# Nanobody recognition of ribosome-binding factor A

The target is ribosome-binding factor A: MPKYKIKRIASDIERYLCDIIINEANDEILKSITITGCDLTNDLSYCKVYFTSLLEMDKKSLEKELNEAAPFLRGKLSKMIEIRHTPELKFIYDESISYGEKIENIIENLNREG

The starting nanobody, numbered sequentially along its chain, is: QVQLQESGGGLVQAGGSLRLSCAASGRTSLINVMGWFRQAPGKEREFVAAVEWSDGSTYNADSVKGRFTISRDNAKNTVSLQMNSLKPEDTAVYYCAADDTGILTSRSVNYWGQGTQVTVSS

This is the structural model for those sequences.
Amino acid sequence: MPKYKIKRIASDIERYLCDIIINEANDEILKSITITGCDLTNDLSYCKVYFTSLLEMDKKSLEKELNEAAPFLRGKLSKMIEIRHTPELKFIYDESISYGEKIENIIENLNREG
Amino acid sequence: QVQLQESGGGLVQAGGSLRLSCAASGRTSLINVMGWFRQAPGKEREFVAAVEWSDGSTYNADSVKGRFTISRDNAKNTVSLQMNSLKPEDTAVYYCAADDTGILTSRSVNYWGQGTQVTVSS
């Protein structure tokens, strides 16, 4: 599979997952996340979905809850994606975003209100 | 508003089969998804399988994929879970669950059944 096609499919998966969560999730944990990226394998069998959340929960608990929903999210994605096999999904907390970066964003938003 | 009643649990030898049923009653128009969770002793409740009420789409946990089949009967407001090739690690209390949204998680379930014991002996 050409790299540009894999990147396009991964971008589509990210967008579709966001839409599915916004429109169909009632779970407060699912509604709290921001998807920061998707790493799709060359054979399209597997996709790592990276996310962050401002909920005050440990990262393991967040991953567990999201991965409990992965079969549903994959099933809904399969109705939207135009490839023959929908990849399996694995949600992984995005460790690249630091606590300080989250706090800086909060402070910046408060200054804009001033 | 919605009551769920499981049946079909019991004792079975490894490699055997069992069929669980769950009947919904009350305001069943509130159901958009229906399915099964299970809880083994000392473990957290985990998702097993579900079916969407509108289009019949099914979803399975990886641990039971290929062995368990969920099906529905809209006329009877019933879902069934056919469990084949049972293993001792499938031993758990199985709970019927229903929700008025399209994604079934342990935190979003509106209605739970009382549970039915499944025991798989080696």
């Amino acid at each position: 599979m050409p790299k540009y096609k894999i990147k396009r499919i991964a971008s589509d998966i990210e967008r579709y997952l966001c839409d599915i969560i916004i429109n169909e999730a009632n779970d407060e944990i699912l509604k709290s996340i921001t998807i920061t990226g998707c790493d799709l394998t060359n054979d399209l069998s597997y996709c790592k979905v990276y996310f962050t959340s401002l909920l005050e929960m440990d990262k393991k608990s967040l991953e567990k809850e999201l991965n409990e929903a992965a079969p549903f999210l994959r099933g809904k994605l399969s109705k939207m994606i135009e490839i023959r096999h929908t990849p399996e999904l694995k949600f992984i907390y995005d460790e690249s975003i630091s606590y300080g970066e989250k706090i800086e964003n909060i402070i910046e938003n408060l200054n804009r209100e001033g | 508003q919605v009551q769920l009643q499981e049946s079909g649990g019991g004792l079975v030898q490894a490699g055997g089969s069992l069929r669980l049923s769950c009947a919904a009653s009350g305001r069943t128009s509130l159901i958009n998804v229906m399915g099964w969770f299970r809880q083994a002793p000392g473990k957290e409740r985990e998702f097993v399988a579900a079916v969407e009420w509108s289009d019949g789409s099914t979803y399975n946990a990886d641990s039971v994929k290929g062995r368990f089949t969920i099906s529905r009967d809209n006329a009877k407001n019933t879902v069934s879970l056919q469990m084949n090739s049972l293993k001792p690690e499938d031993t758990a209390v199985y709970y019927c669950a229903a929700d008025d949204t399209g994604i079934l998680t342990s935190r979003s379930v509106n209605y739970w059944g009382q549970g039915t014991q499944v025991t798989v002996s080696s």

All structures and effects on binding described here are predicted by computation, and none has been measured.

## Round 1: D55N+G102D+S106T

With D55N+G102D+S106T, predicted affinity decreases sharply relative to the parent sequence, the best design so far. In the parent, binder D55 in CDR2 forms a salt bridge with target K79. In CDR3, the G102 backbone hydrogen-bonds to target K76, and S106 to target E68. The variant cannot be placed reliably on the target. Losing a charge pair or crowding the glycine site could be responsible, but these effects cannot be separated.

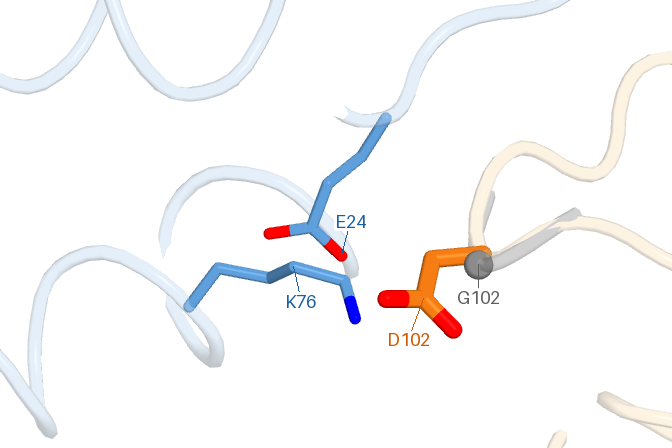
G102D near target E24 and K76, overlaid on the parent's pose, with the old side chain gray, the new one orange and target residues blue. These views use one predicted model apiece and draw its polar contacts as dashes; some don't hold up in repeat predictions, and the text doesn't count them.

## Round 2: R107A

R107A leaves predicted affinity about the same, and the parent sequence stays. The CDR3 arginine rests against target I29 and E65, whereas alanine hydrogen-bonds to E65 through its backbone. Binder I103 gains contact with target K76, while binder V33 loses target F72. The long side chain at 107 appears dispensable.

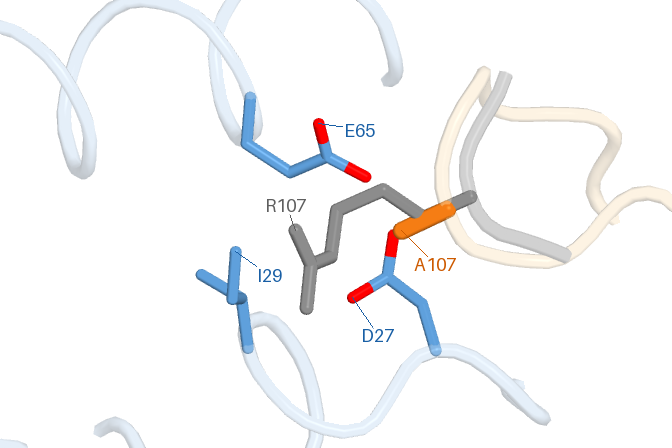
R107A beside target D27, I29 and E65.

## Round 3: E52G

E52G is predicted to impair binding and is dropped. Binder E52 in CDR2 forms salt bridges with target K76 and K79, although it also lies near the like charge of target E24. The glycine variant has no dependable modelled arrangement. Attraction to the lysines probably outweighs any repulsion, and glycine may also loosen the loop.

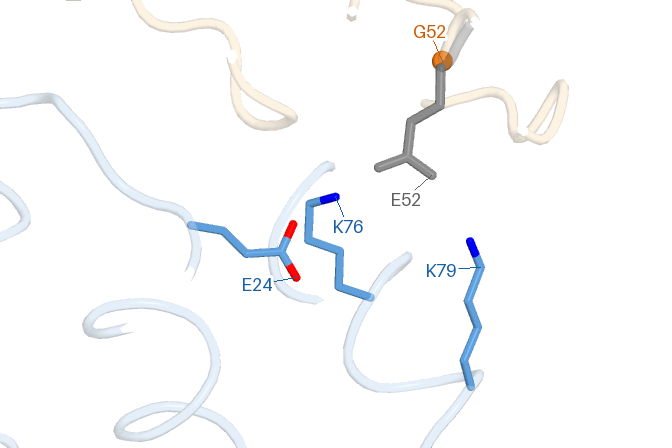
E52G with target E24, K76 and K79.

## Round 4: Y59G+L104I+S106R

The Y59G+L104I+S106R variant ranks worse and is set aside. In the parent sequence, Y59 in CDR2 lies across target P71, F72 and G75, while binder L104 meets target F72 and binder S106 bonds to target E68. The new contacts are uncertain. Removing the tyrosine ring plausibly costs nonpolar contact, though either CDR3 change could also contribute.

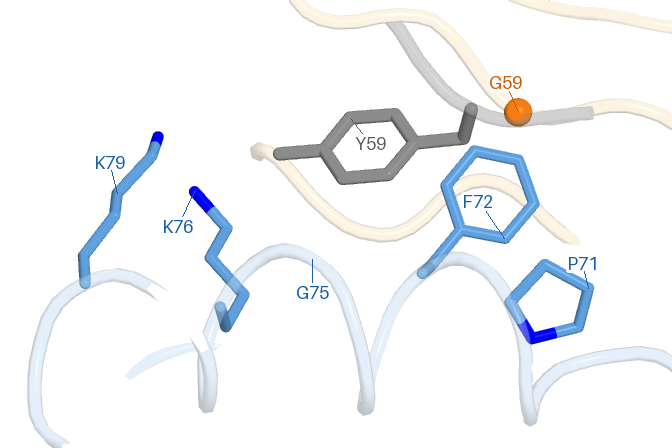
Y59G with target P71, F72, G75, K76 and K79.

## Round 5: T101F+L104I+T105S

T101F+L104I+T105S brings a large decrease in predicted affinity and is not kept. These CDR3 residues originally meet different parts of the target: T101 touches target N26, L104 touches target F72, and T105 hydrogen-bonds to target D27. No reliable complex emerges for the variant. Altered bulk and branching may disturb the loop's fit, but no single change can be blamed.

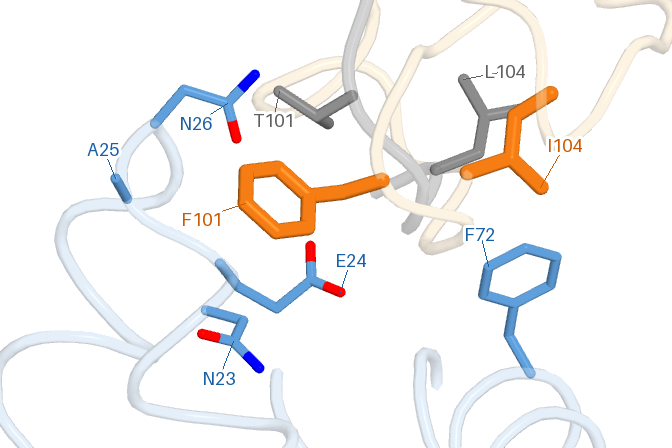
T101F and L104I near target N23, E24, A25, N26 and F72.

## Round 6: T101I+T105S+S108A

T101I+T105S+S108A ranks far worse, leaving the parent sequence in place. The original residues engage the target loop at N26 and D27, with binder S108 lying against the aspartate. The changes remove hydroxyls at 101 and 108 and a methyl group at 105, and the resulting contacts cannot be assigned. T105S is shared with the previous round, which makes it a suspect without isolating it.

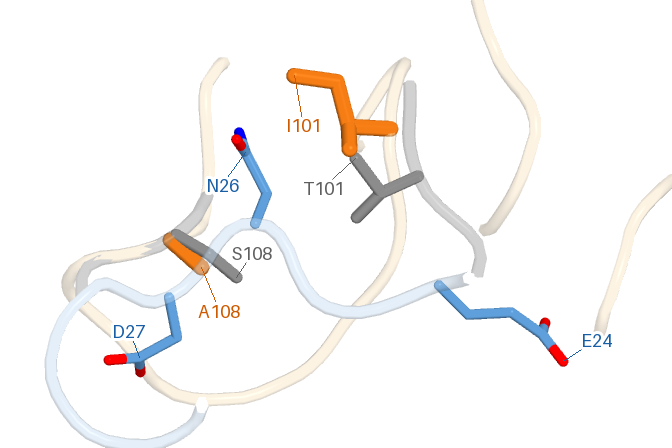
T101I and S108A overlaid on the parent's pose, near target E24, N26 and D27.

## Round 7: I103E

I103E is predicted to impair binding severely and is discarded. Binder I103 in CDR3 nestles among target E24, A25, L30 and F72. The variant's position is unresolved, but the chemistry suggests a cause: glutamate would have to shed water to enter a largely nonpolar site, with an acidic target residue next to it.

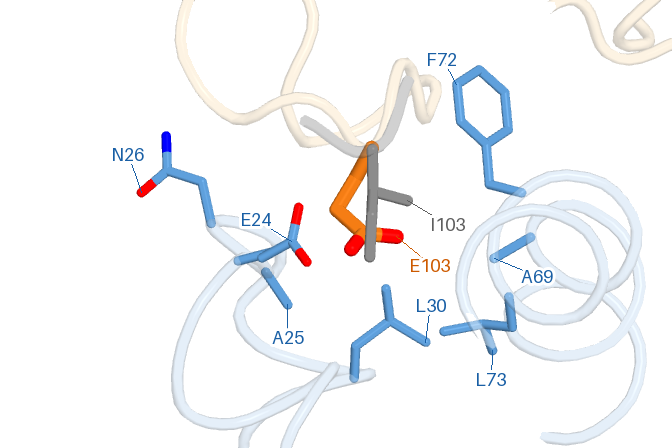
I103E overlaid on the parent's pose, among target residues including E24, A25, L30 and F72.

## Round 8: T101K

Predicted affinity increases with T101K, and this variant becomes the parent sequence. Threonine touches target N26, while the longer lysine reaches target E24 as well. Binder D99 and D100 gain hydrogen bonds to target N26, and the backbones of binder G102 and target E24 bond to each other. Like-charge approaches also disappear, between binder E52 and target E24 and between binder D62 and target E88.

A flexible, positive side chain suits this acidic neighborhood. Since the lysine makes no modelled salt bridge, the benefit may come largely from the way the surrounding loop settles.

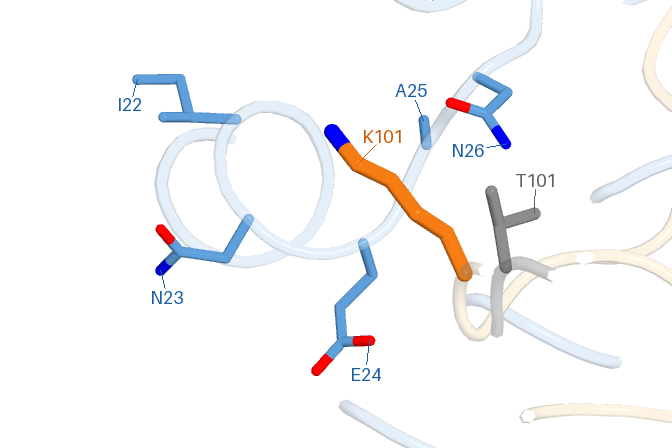
T101K beside the target stretch from I22 to N26.

## Round 9: V33R

V33R ranks far worse than the new parent sequence and is not adopted. Both side chains at this CDR1 position touch target F72, but with arginine the nanobody shifts. Binder F47 and A50 lose contact with F72, and framework E44 loses its salt bridge to target K64. Binder F47 gains target P71, and binder D62 pairs with target R74 while nearing the like charge of target E88. In this sequence, accommodating the larger residue apparently costs more than the new contacts return.

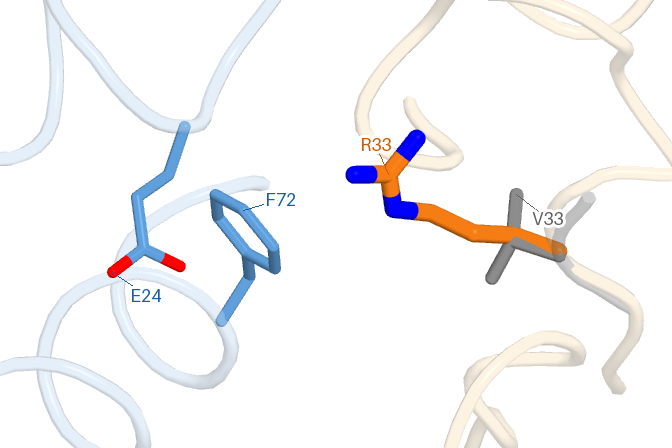
V33R near target E24 and F72, with the parent binder overlaid on the new pose.

## Round 10: D99V

D99V decreases predicted affinity, so the parent sequence stands. Binder D99 in CDR3 hydrogen-bonds to target N26, which valine only grazes. Binder D100 also loses its bond to N26, and binder K101 trades its packing against target E24 and N26 for a backbone hydrogen bond to N26. In this background, the aspartate seems to support a local polar network.

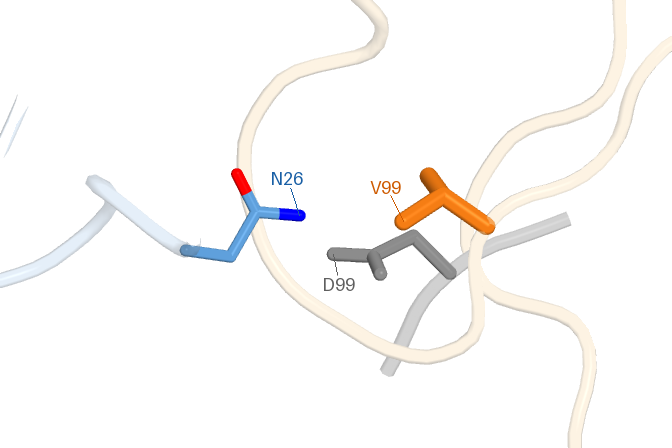
D99V beside target N26.

## Round 11: K101F

The K101F variant ranks worse, and lysine is retained. Phenylalanine keeps contact with target E24 and N26 and adds target A25. However, binder D99 and D100 lose their hydrogen bonds to N26, and a backbone bond between binder I103 and target E24 disappears. Extra nonpolar contact appears to be poor compensation for those polar interactions.

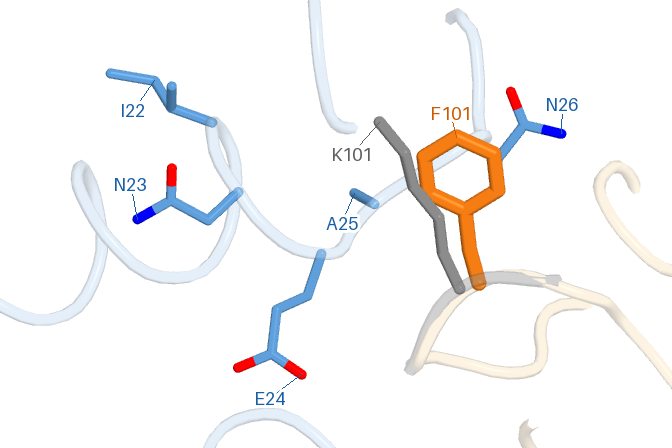
K101F beside the target stretch from I22 to N26.

## Round 12: S57D+R107A+V109A

S57D+R107A+V109A is predicted to improve binding, and all three changes enter the parent sequence. At CDR2 position 57, a hydrogen bond to target K79 becomes a salt bridge. Binder R107 gives up its salt bridge with target E65 and its packing against target D27, I29 and E65, leaving an alanine that just brushes D27 and E65. Binder position 109 makes no lasting contact in either form.

Elsewhere, the backbone of framework F47 gains a hydrogen bond to target E68, while binder V33 draws back from target F72 and binder Y59 from target G75. The new charge pair is a plausible source of the gain, since R107A alone was neutral earlier, but S57D is not tested alone.

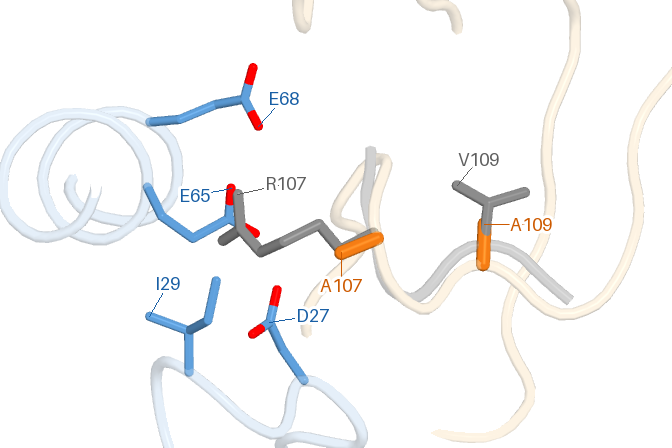
R107A and V109A with target D27, I29, E65 and E68.

## Round 13: N32Y+V33R+D99V

With N32Y+V33R+D99V, predicted affinity increases, and the variant takes over as the parent sequence. In CDR1, Y32 lightly touches target E24, where asparagine had no steady contact. Binder V33 only skimmed target F72, whereas R33 lies against it and forms a salt bridge with target E24, despite the nearby positive charge of target K76. Binder V99 gives up the hydrogen bond to target N26.

Binder F47 and A50 again lose target F72, and binder E44 loses its salt bridge to target K64. In exchange, the backbone of binder R45 bonds to K64, binder F47 meets target P71, and binder I103 reaches target A69.

V33R and D99V each ranked below an earlier parent, so their effects seem to depend on context. Removing the binder's D99 might free R33 to pair with target E24, but N32Y and the round 12 changes could matter as well.

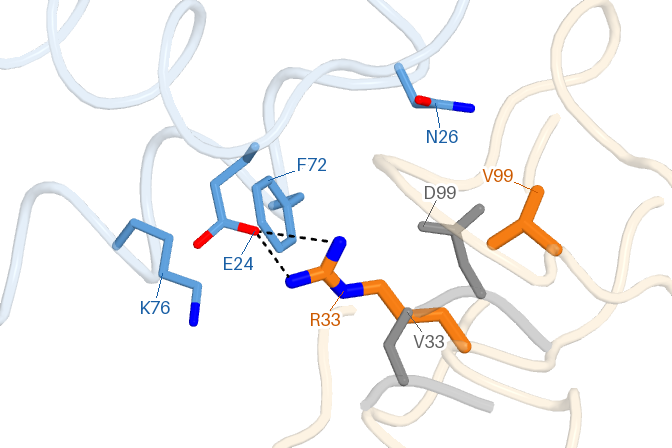
V33R and D99V with target E24, N26, F72 and K76.

## Round 14: R33V+W53L+K101G

R33V+W53L+K101G ranks about level with the parent sequence, which is kept. Valine at 33 loses the contacts with target E24 and F72 but also avoids the like charge of target K76. Glycine at 101 retains only a faint contact with target N26, and CDR2 position 53 has no steady contact before or after. The backbone bond from binder F47 to target E68 is lost too. The contacts do not readily explain the even result, which suggests that neither R33 nor K101 is indispensable here.

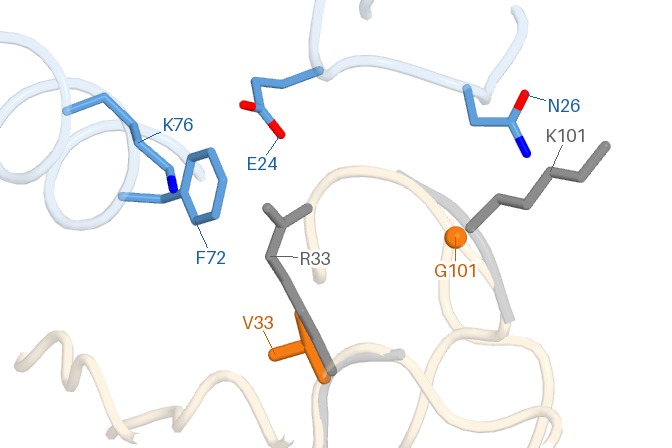
R33V and K101G with target E24, N26, F72 and K76.

## Round 15: S108H

S108H is predicted to impair binding greatly, and serine stays. Both residues at this CDR3 position lie against target D27. With histidine, binder F47 loses its backbone bond to target E68 and binder I103 loses target A25, while binder D62 gains a salt bridge with target R74 and contact with target E88. These scattered effects suggest that the bulkier ring nudges the nanobody out of its fit.

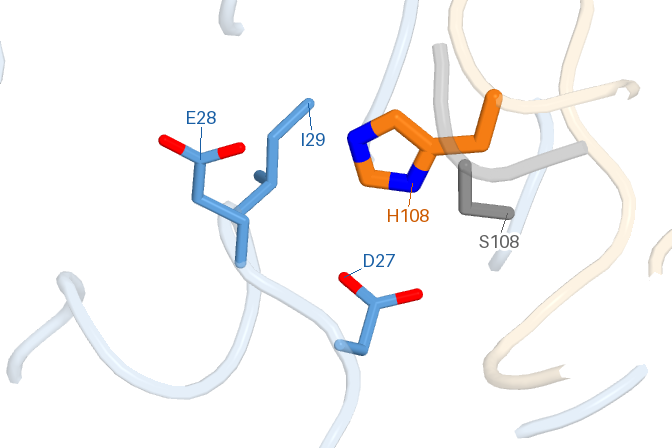
S108H beside target D27, E28 and I29.

## Round 16: Y59I

Predicted affinity decreases steeply with Y59I, which is not carried forward. Isoleucine still touches target P71 and F72, as tyrosine does. Yet the backbone bonds from binder F47 to target E68 and from binder A107 to target E65 vanish, along with the contact between binder I103 and target A25. The flat ring may seat the nanobody against this helix in a way that a branched side chain cannot.

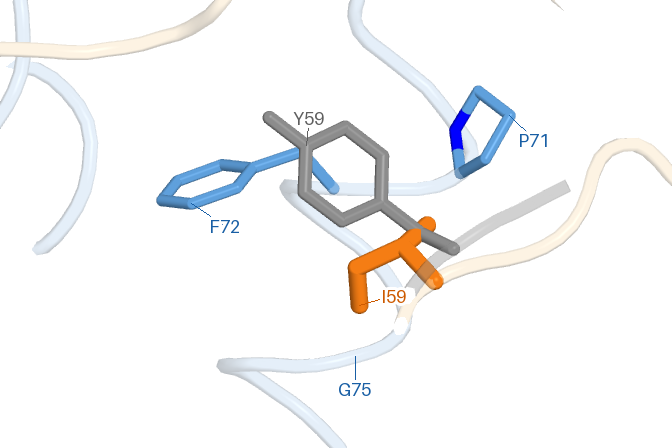
Y59I with target P71, F72 and G75.

## Round 17: R33N+I103L+S108P

R33N+I103L+S108P ranks far worse, and the parent sequence is unchanged. Asparagine removes the charge that pairs binder R33 with target E24. Leucine reshapes the side chain fitted among target E24, A25, L30, A69 and F72, and proline constrains the binder backbone beside target D27. The modelled complex is too uncertain to show which change matters most.

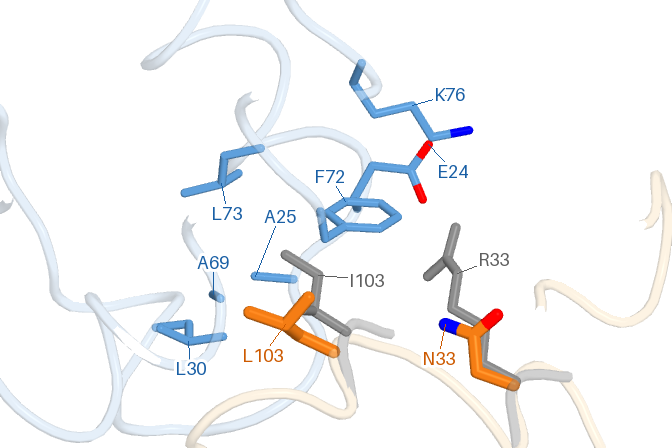
I103L and R33N overlaid on the parent's pose, among target residues including E24, L30, F72 and K76.

## The resulting design

The best design is that of round 13, which carries N32Y+V33R+S57D+D99V+T101K+R107A+V109A. It ranks far better than the starting nanobody, and its interface is predicted with confidence.

Its sequence is: QVQLQESGGGLVQAGGSLRLSCAASGRTSLIYRMGWFRQAPGKEREFVAAVEWSDGDTYNADSVKGRFTISRDNAKNTVSLQMNSLKPEDTAVYYCAAVDKGILTSASANYWGQGTQVTVSS

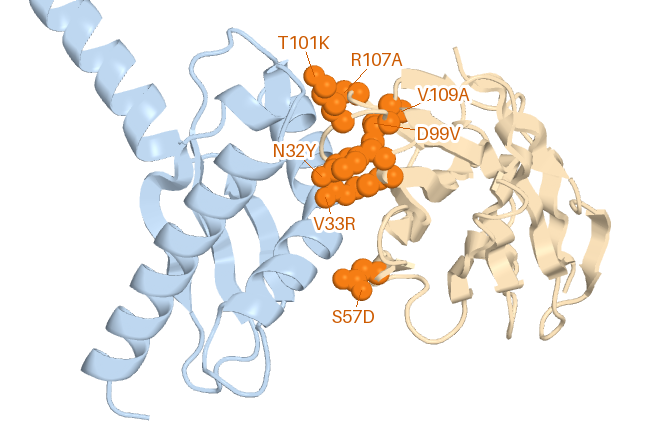
The final complex, with the target pale blue, the binder pale orange and side chains that differ from the start as orange spheres.

## What the target favors in a binder

The predictions favor a nonpolar center around target F72. Binder position 103 suits isoleucine, which also reaches target A25, L30 and A69, and binder position 59 suits an aromatic ring over target P71 and F72. Beside this center, acidic residues at binder positions 52 and 57 complement target K76 and K79.

Hydrogen bonds line the target helix at K64, E65 and E68. They come from the backbones of binder R45, F47 and A107 and from the small polar residues T105 and S106. Alanine suffices at binder position 107, and serine is favored at 108. At binder position 101, lysine is preferred to threonine or phenylalanine, although glycine is tolerated in one combination.

The predictions argue against an acidic residue at binder position 103, loss of the ring at 59, loss of the carboxylate at 52 and added bulk at 108. V33R and D99V are disfavored singly in an earlier parent and appear in an improved design only together, alongside N32Y, so they are best treated as a set.